An aspartate on a helix of the target stood out in the binding site, its carboxylate met by both a lysine and a tryptophan of the starting nanobody (VHH). The target was a YbaK/aminoacyl-tRNA synthetase-associated domain-containing protein from Vibrio. All structures and binding outcomes described here were computed, and none was measured.

Target sequence: MKTNPIIQTRITQYLSEQQVPFHLLPHKTPAISIEDAARQRGISPSMMVKCILLKDMGGCYVLACVSGNDQTDPRKVRAVLSSRRITCASAQEVESVTGYSIGCVAPILLNTTIPIIFDKKIISLEHVTISSGSNMAGVELNLDDLLKLASPTISEISRQNPTQN

Starting nanobody: QVQLVESGGGLVQAGGTLKLSCAASGSIVSFPWMAWYRQAPGKQRELVASIWSEDDIDYADSVKGRFTISKDNAENTLYLRMNSLKPEDTAVYYCKAIESLIGSVDFYWGQGTQVTVSS

Numbering ran sequentially along each chain, without an antibody scheme. Residues numbered 120 or above belong to the target, and all others named here to the binder.

In the starting model, that aspartate, Asp144, formed a salt bridge with Lys96 and a hydrogen bond with Trp109. Asp56 paired with Lys120, and Arg45 with Glu126. Trp33 and Trp52 covered the helical patch around Ile123, while CDR3 reached Pro152, Ile154, Leu147 and Lys148. Each mutant was built on, and compared with, the best design so far. Substitutions came in threes, so individual effects could only be inferred.

Trp33→Arg/Asp56→Arg/Ile98→Phe sent computed binding sharply down. No reliable pose emerged. Trp33 in CDR1 and Ile98 in CDR3 had both rested on Ile123, a nonpolar surface ill suited to arginine. Reversing the charge of Asp56 in CDR2 may also have repelled Lys120.

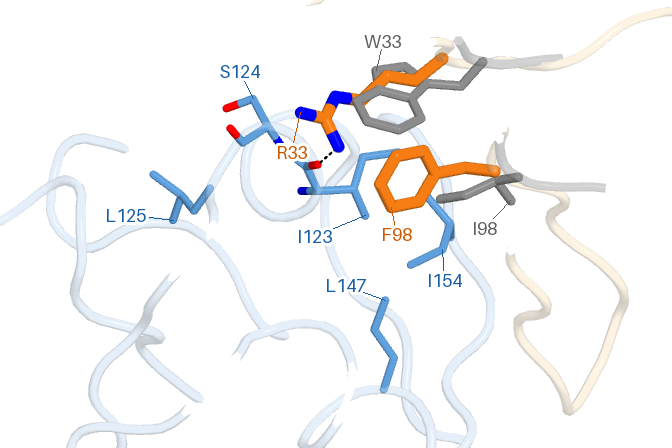
Trp33→Arg and Ile98→Phe near Ile123 and Ser124, with old side chains gray, new ones orange and target residues blue. Throughout, dashed lines are the polar contacts of just the one model drawn; the description keeps to bonds found in a majority of the models.

Asp56→Tyr/Lys96→Arg/Val105→Ala underperformed badly in silico, and its placement was uncertain. Tyrosine could not replace the charge facing Lys120, and alanine offered less surface to Pro152 and Ile154. Arginine kept the charge opposite Asp144 but changed its shape.

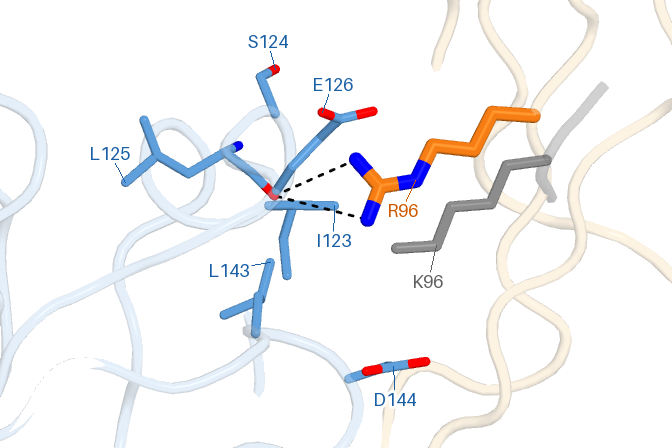
Lys96→Arg beside Leu143 and Asp144.

With Trp33→Tyr/Glu54→Asp/Glu99→Ser, computed binding went up, and this mutant became the best design so far. Tyr33 still lay against Ile123 and now hydrogen-bonded to Ser124, suiting a patch that is part nonpolar and part polar. Asp54 in CDR2 formed a salt bridge with Lys120 that the longer glutamate had not held. Position 99 had no lasting contact either way, and Ile98 loosened from Ile123.

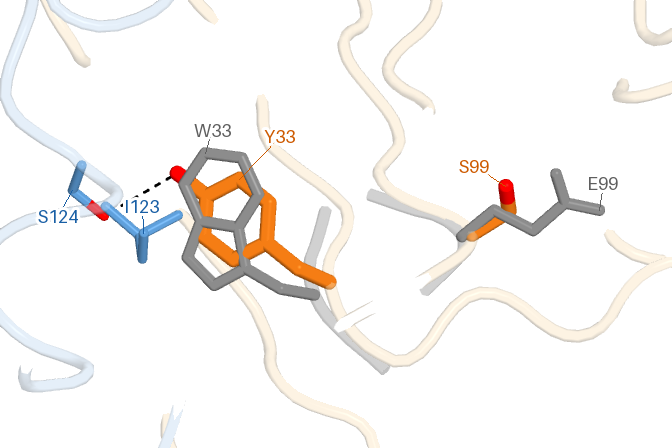
Trp33→Tyr and Glu99→Ser, shown with Ile123 and Ser124.

Tyr33→Ile/Lys96→Leu/Leu101→Lys fell far behind in silico. The model could not position it with confidence. The substitutions removed the hydroxyl that met Ser124 and the charge that met Asp144, and put a charge where CDR3's Leu101 had leaned on Ile154.

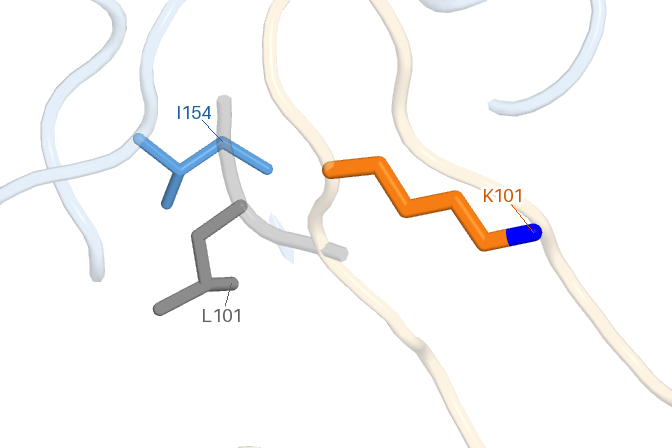
Leu101→Lys near Ile154, with the mutant overlaid on the earlier pose.

For Trp52→Glu/Lys96→Arg/Leu101→Thr, computed binding dropped steeply, and no dependable complex formed. Trp52 in CDR2 had spanned Lys120, Ile123 and Ile154. Glutamate might complement the lysine, but would cover the isoleucines poorly.

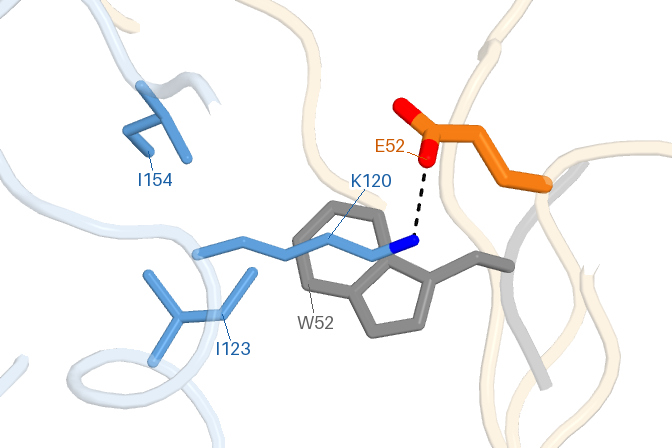
Trp52→Glu among Lys120, Ile123 and Ile154.

Leu101→Thr/Ile102→Lys/Phe107→Asn also underperformed by a wide margin in silico. Thr101 lost leucine's packing and backbone hydrogen bond with Ile154, and Lys102 lost a faint touch on Pro152 and Thr153. Asn107 hydrogen-bonded to the Asp144 backbone but gave up phenylalanine's contact with Lys148, perhaps a poor exchange. Elsewhere, Val105 reached Ser151 and the Tyr33–Ser124 bond disappeared.

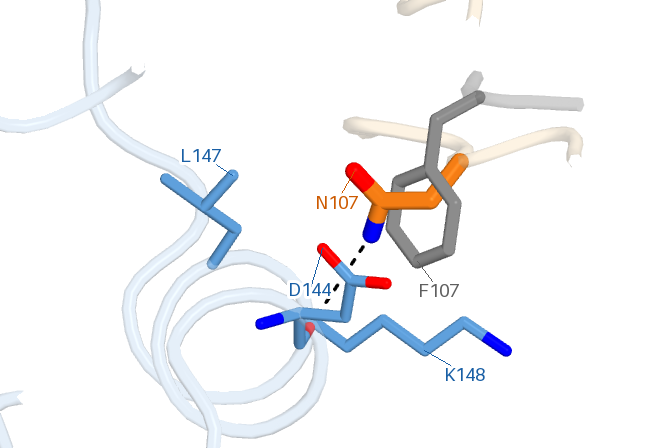
Phe107→Asn beside Asp144, Leu147 and Lys148.

Lys96→Asn/Leu101→Thr/Gly103→Asn lowered computed binding greatly and left the pose unresolved. Neutral asparagine could not sustain the salt bridge to Asp144. Gly103 had bonded backbone to backbone with Pro152, an approach that a side chain may have hindered.

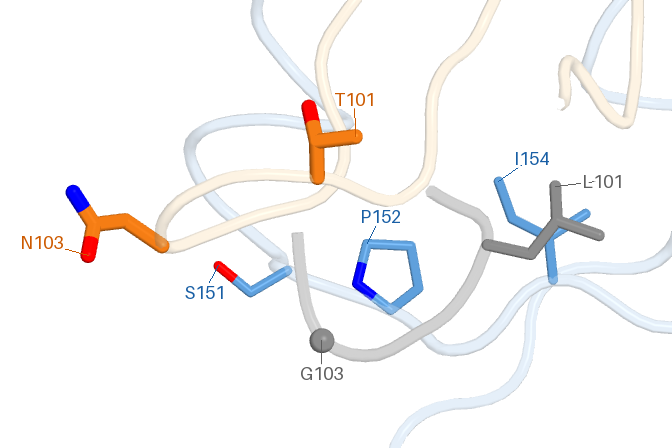
Gly103→Asn and Leu101→Thr near Ser151, Pro152 and Ile154, overlaid on the earlier pose.

Leu101→Phe/Gly103→Val/Val105→Leu did much worse in silico, with no trustworthy placement. All three substitutions enlarged CDR3 where it met Pro152 and Ile154, so crowding was plausible even though the new side chains were nonpolar.

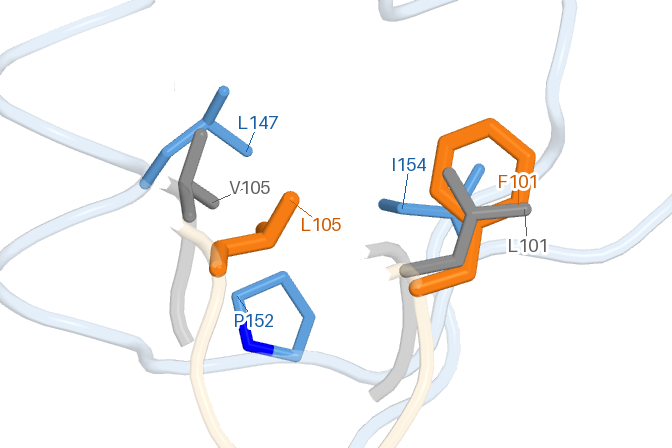
Val105→Leu and Leu101→Phe near Leu147, Pro152 and Ile154.

After Trp52→Ser/Ser104→Asn/Val105→Phe, computed binding went far down. The binder found no settled position. Serine removed the broad ring over Ile123 and Ile154, while phenylalanine may have overfilled valine's place against Pro152. Ser104 had only grazed the target.

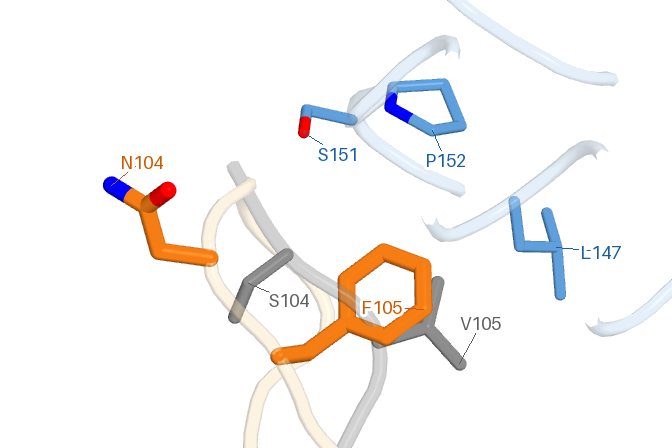
Val105→Phe and Ser104→Asn near Leu147, Ser151 and Pro152.

Asp54→Phe/Ile98→Pro/Phe107→Ile underperformed heavily in silico and yielded no convincing pose. It removed Asp54's salt bridge to Lys120 and reshaped the side chain lying on Asp144 and Lys148. Ile98 had scarcely met Ile123, but proline there could have distorted CDR3.

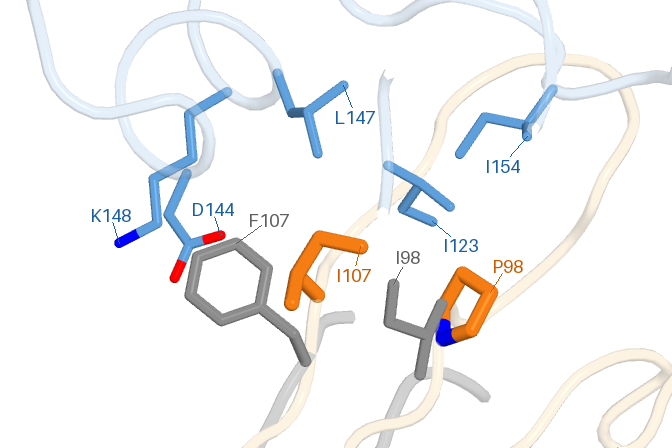
Phe107→Ile and Ile98→Pro with Ile123, Asp144, Leu147 and Lys148.

Leu101→Asn/Gly103→Phe/Val105→Pro brought a large fall in computed binding. Its docking was uncertain. Replacing flexible glycine and adding rigid proline may have disrupted the loop shape that allowed backbone bonds to Pro152 and Ile154.

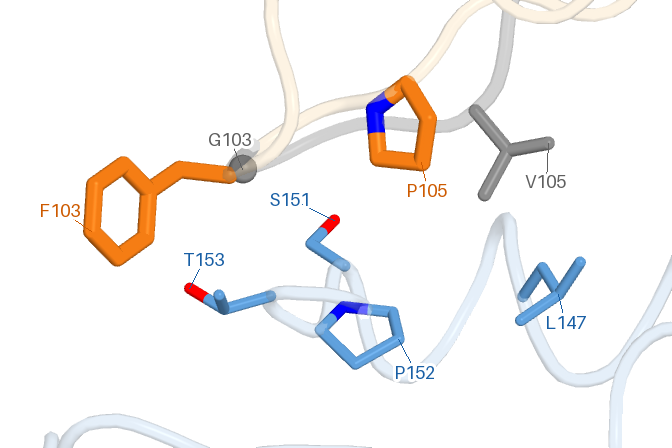
Val105→Pro and Gly103→Phe near Leu147, Ser151, Pro152 and Thr153.

Ser50→Asp/Asp56→Asn/Leu101→Gly was strongly outperformed in silico by the best design so far. Asn56, similar in shape to aspartate but uncharged, no longer engaged Lys120. Gly101 let go of Ile154, and Tyr33 lost its bond to Ser124, though Gly103 gained one to Thr153. Asp50 in CDR2 merely brushed Ser124, as serine had.

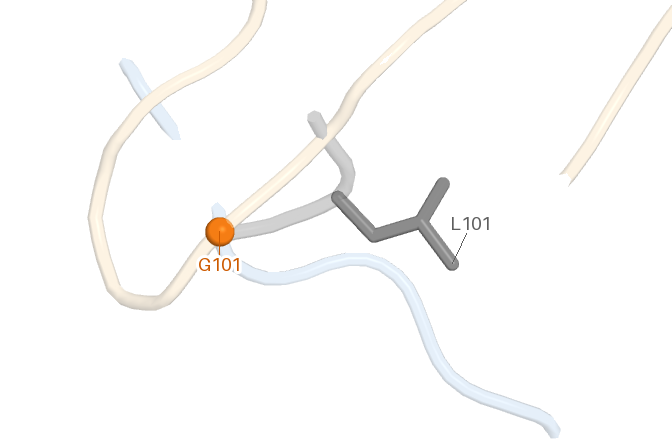
Leu101→Gly, with the old binder overlaid on the new pose and no target residue close enough to draw.

With Ser50→Arg/Lys96→Arg/Ser104→Asn, computed binding went down markedly. Arg96 preserved the salt bridge to Asp144, and Arg50 stayed at the fringe of Ser124. Asn104 drifted off Ser151 and Pro152, and framework Leu47 left Ser124. These modest changes did not explain so large a decline.

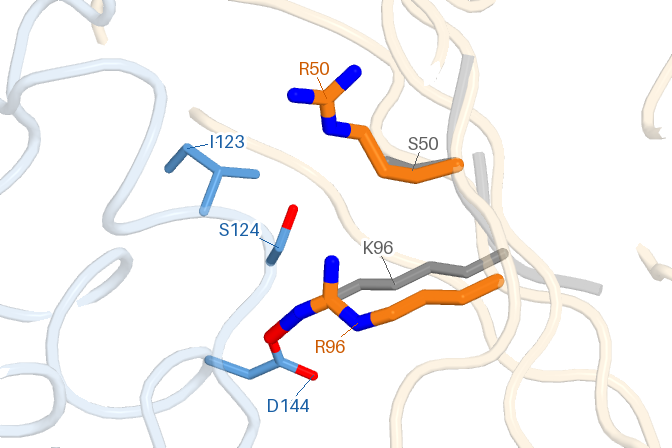
Lys96→Arg and Ser50→Arg with Ile123, Ser124 and Asp144.

Ser100→Glu/Ile102→Pro/Phe107→Pro underperformed in silico. Pro107 kept the packing on Asp144 and Lys148, and Pro102 sat clear of the target. Glu100 hydrogen-bonded to the Ile154 backbone, while Leu101 lost its own bond there. Gly103 and Val105 gained contact with Ser151, but Tyr33's bond and Leu47's packing at Ser124 were lost.

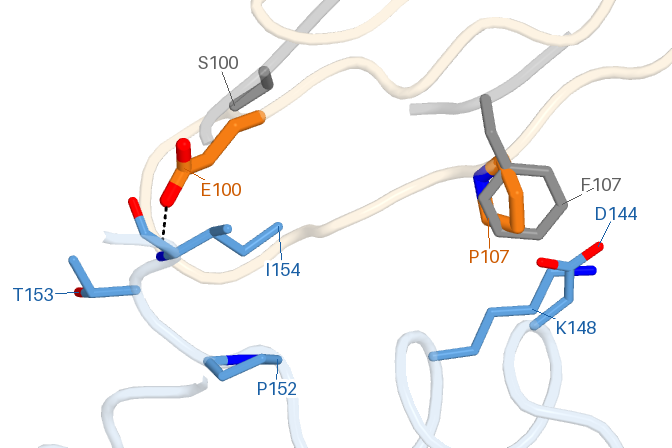
Phe107→Pro and Ser100→Glu with Asp144, Lys148, Pro152 and Ile154.

Pro32→Val/Leu101→Thr/Phe107→Pro raised computed binding and was carried forward as the best design so far. Pro107 again lay on Asp144 and Lys148, with Gly103 bonding to Ser151 and Val105 packing against it. Thr101 released Ile154, and Val32 in CDR1, like the proline before it, made no stable contact. The same Ser124 contacts were lost as in the previous mutant, so contacts alone did not account for the gain; loop conformation may have contributed.

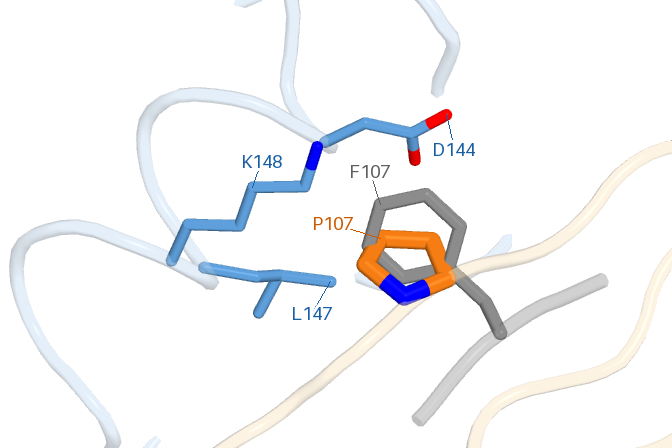
Phe107→Pro beside Asp144, Leu147 and Lys148.

Asp56→Gln/Ile98→Trp/Pro107→His cut computed binding severely, leaving no credible pose. Glutamine removed a like charge near Glu156, but also the charge paired with Lys120. Tryptophan may have been too large where Ile98 had skimmed Ile123 and Leu147, and histidine replaced the compact ring against Asp144 and Lys148.

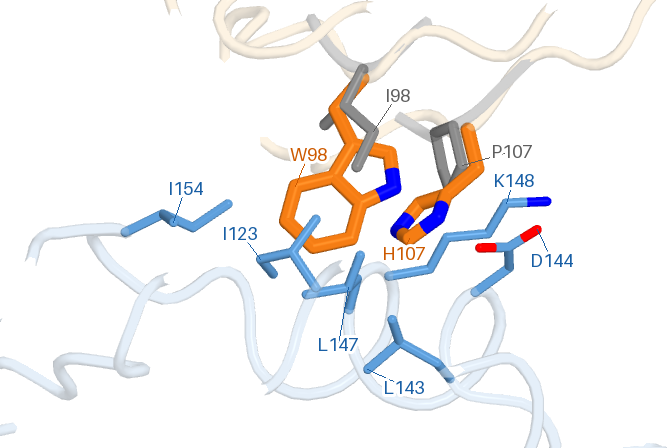
Ile98→Trp and Pro107→His near Ile123, Asp144, Leu147 and Lys148, overlaid on the earlier pose.

Tyr33→Lys/Val105→Thr/Pro107→Val underperformed substantially in silico. Lys33 traded ring packing on Ile123 for a hydrogen bond to its backbone. Thr105 kept Leu147 and bonded to the Pro152 backbone, but lost packing on Ser151 and Pro152, while Val107 made only marginal contact. Tyr37 switched from Ser124 to Glu126, Ser100 engaged Ile154, and the Arg45–Glu126 salt bridge broke. The new hydrogen bonds apparently did not compensate.

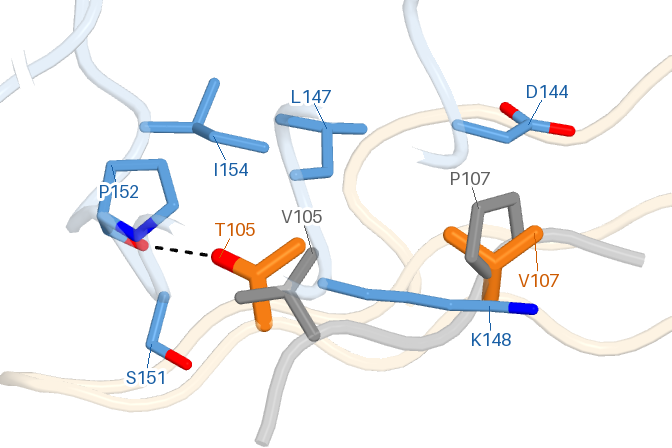
Val105→Thr and Pro107→Val with Asp144, Leu147, Lys148, Ser151 and Pro152.

The best design overall combined Trp33→Tyr/Glu54→Asp/Glu99→Ser with Pro32→Val/Leu101→Thr/Phe107→Pro. It far outperformed the starting nanobody in silico, and its interface was predicted with confidence.

Final nanobody: QVQLVESGGGLVQAGGTLKLSCAASGSIVSFVYMAWYRQAPGKQRELVASIWSDDDIDYADSVKGRFTISKDNAENTLYLRMNSLKPEDTAVYYCKAISSTIGSVDPYWGQGTQVTVSS

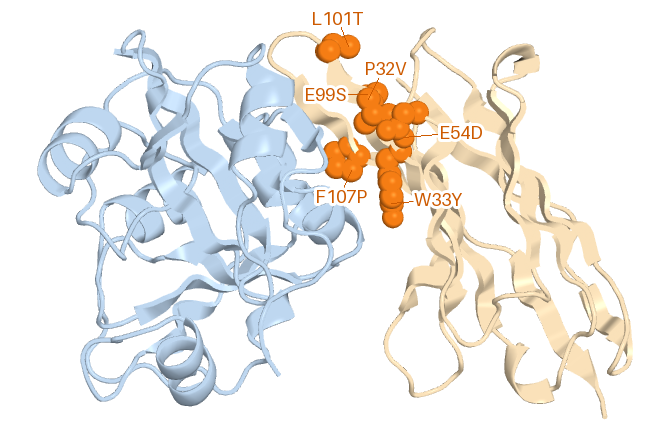
The final complex, with the target pale blue, the binder pale orange and side chains differing from the start as orange spheres.

The predictions favored a binder that matched this target's charges: aspartates at 54 and 56 for Lys120, lysine at 96 for Asp144, and arginine at 45 for Glu126. They favored aromatic cover for Ile123, from Tyr33 and from Trp52, which also reached Ile154. Along Leu147, Lys148, Ser151 and Pro152 they favored compact CDR3 residues, namely Gly103, Val105 and Pro107, although phenylalanine also fitted at 107. Leu101's hold on Ile154 was dispensable in the final combination. Framework Tyr37, Arg45 and Trp109 supplied polar contacts but were never varied.

The changes to avoid, on these predictions, were losing the aromatic ring at 33 or 52, removing the charge at 54 or 56, replacing Lys96 even with arginine, and adding bulk at 98, 103 or 105. Each was tested only alongside other substitutions, so these remained tendencies of whole mutants.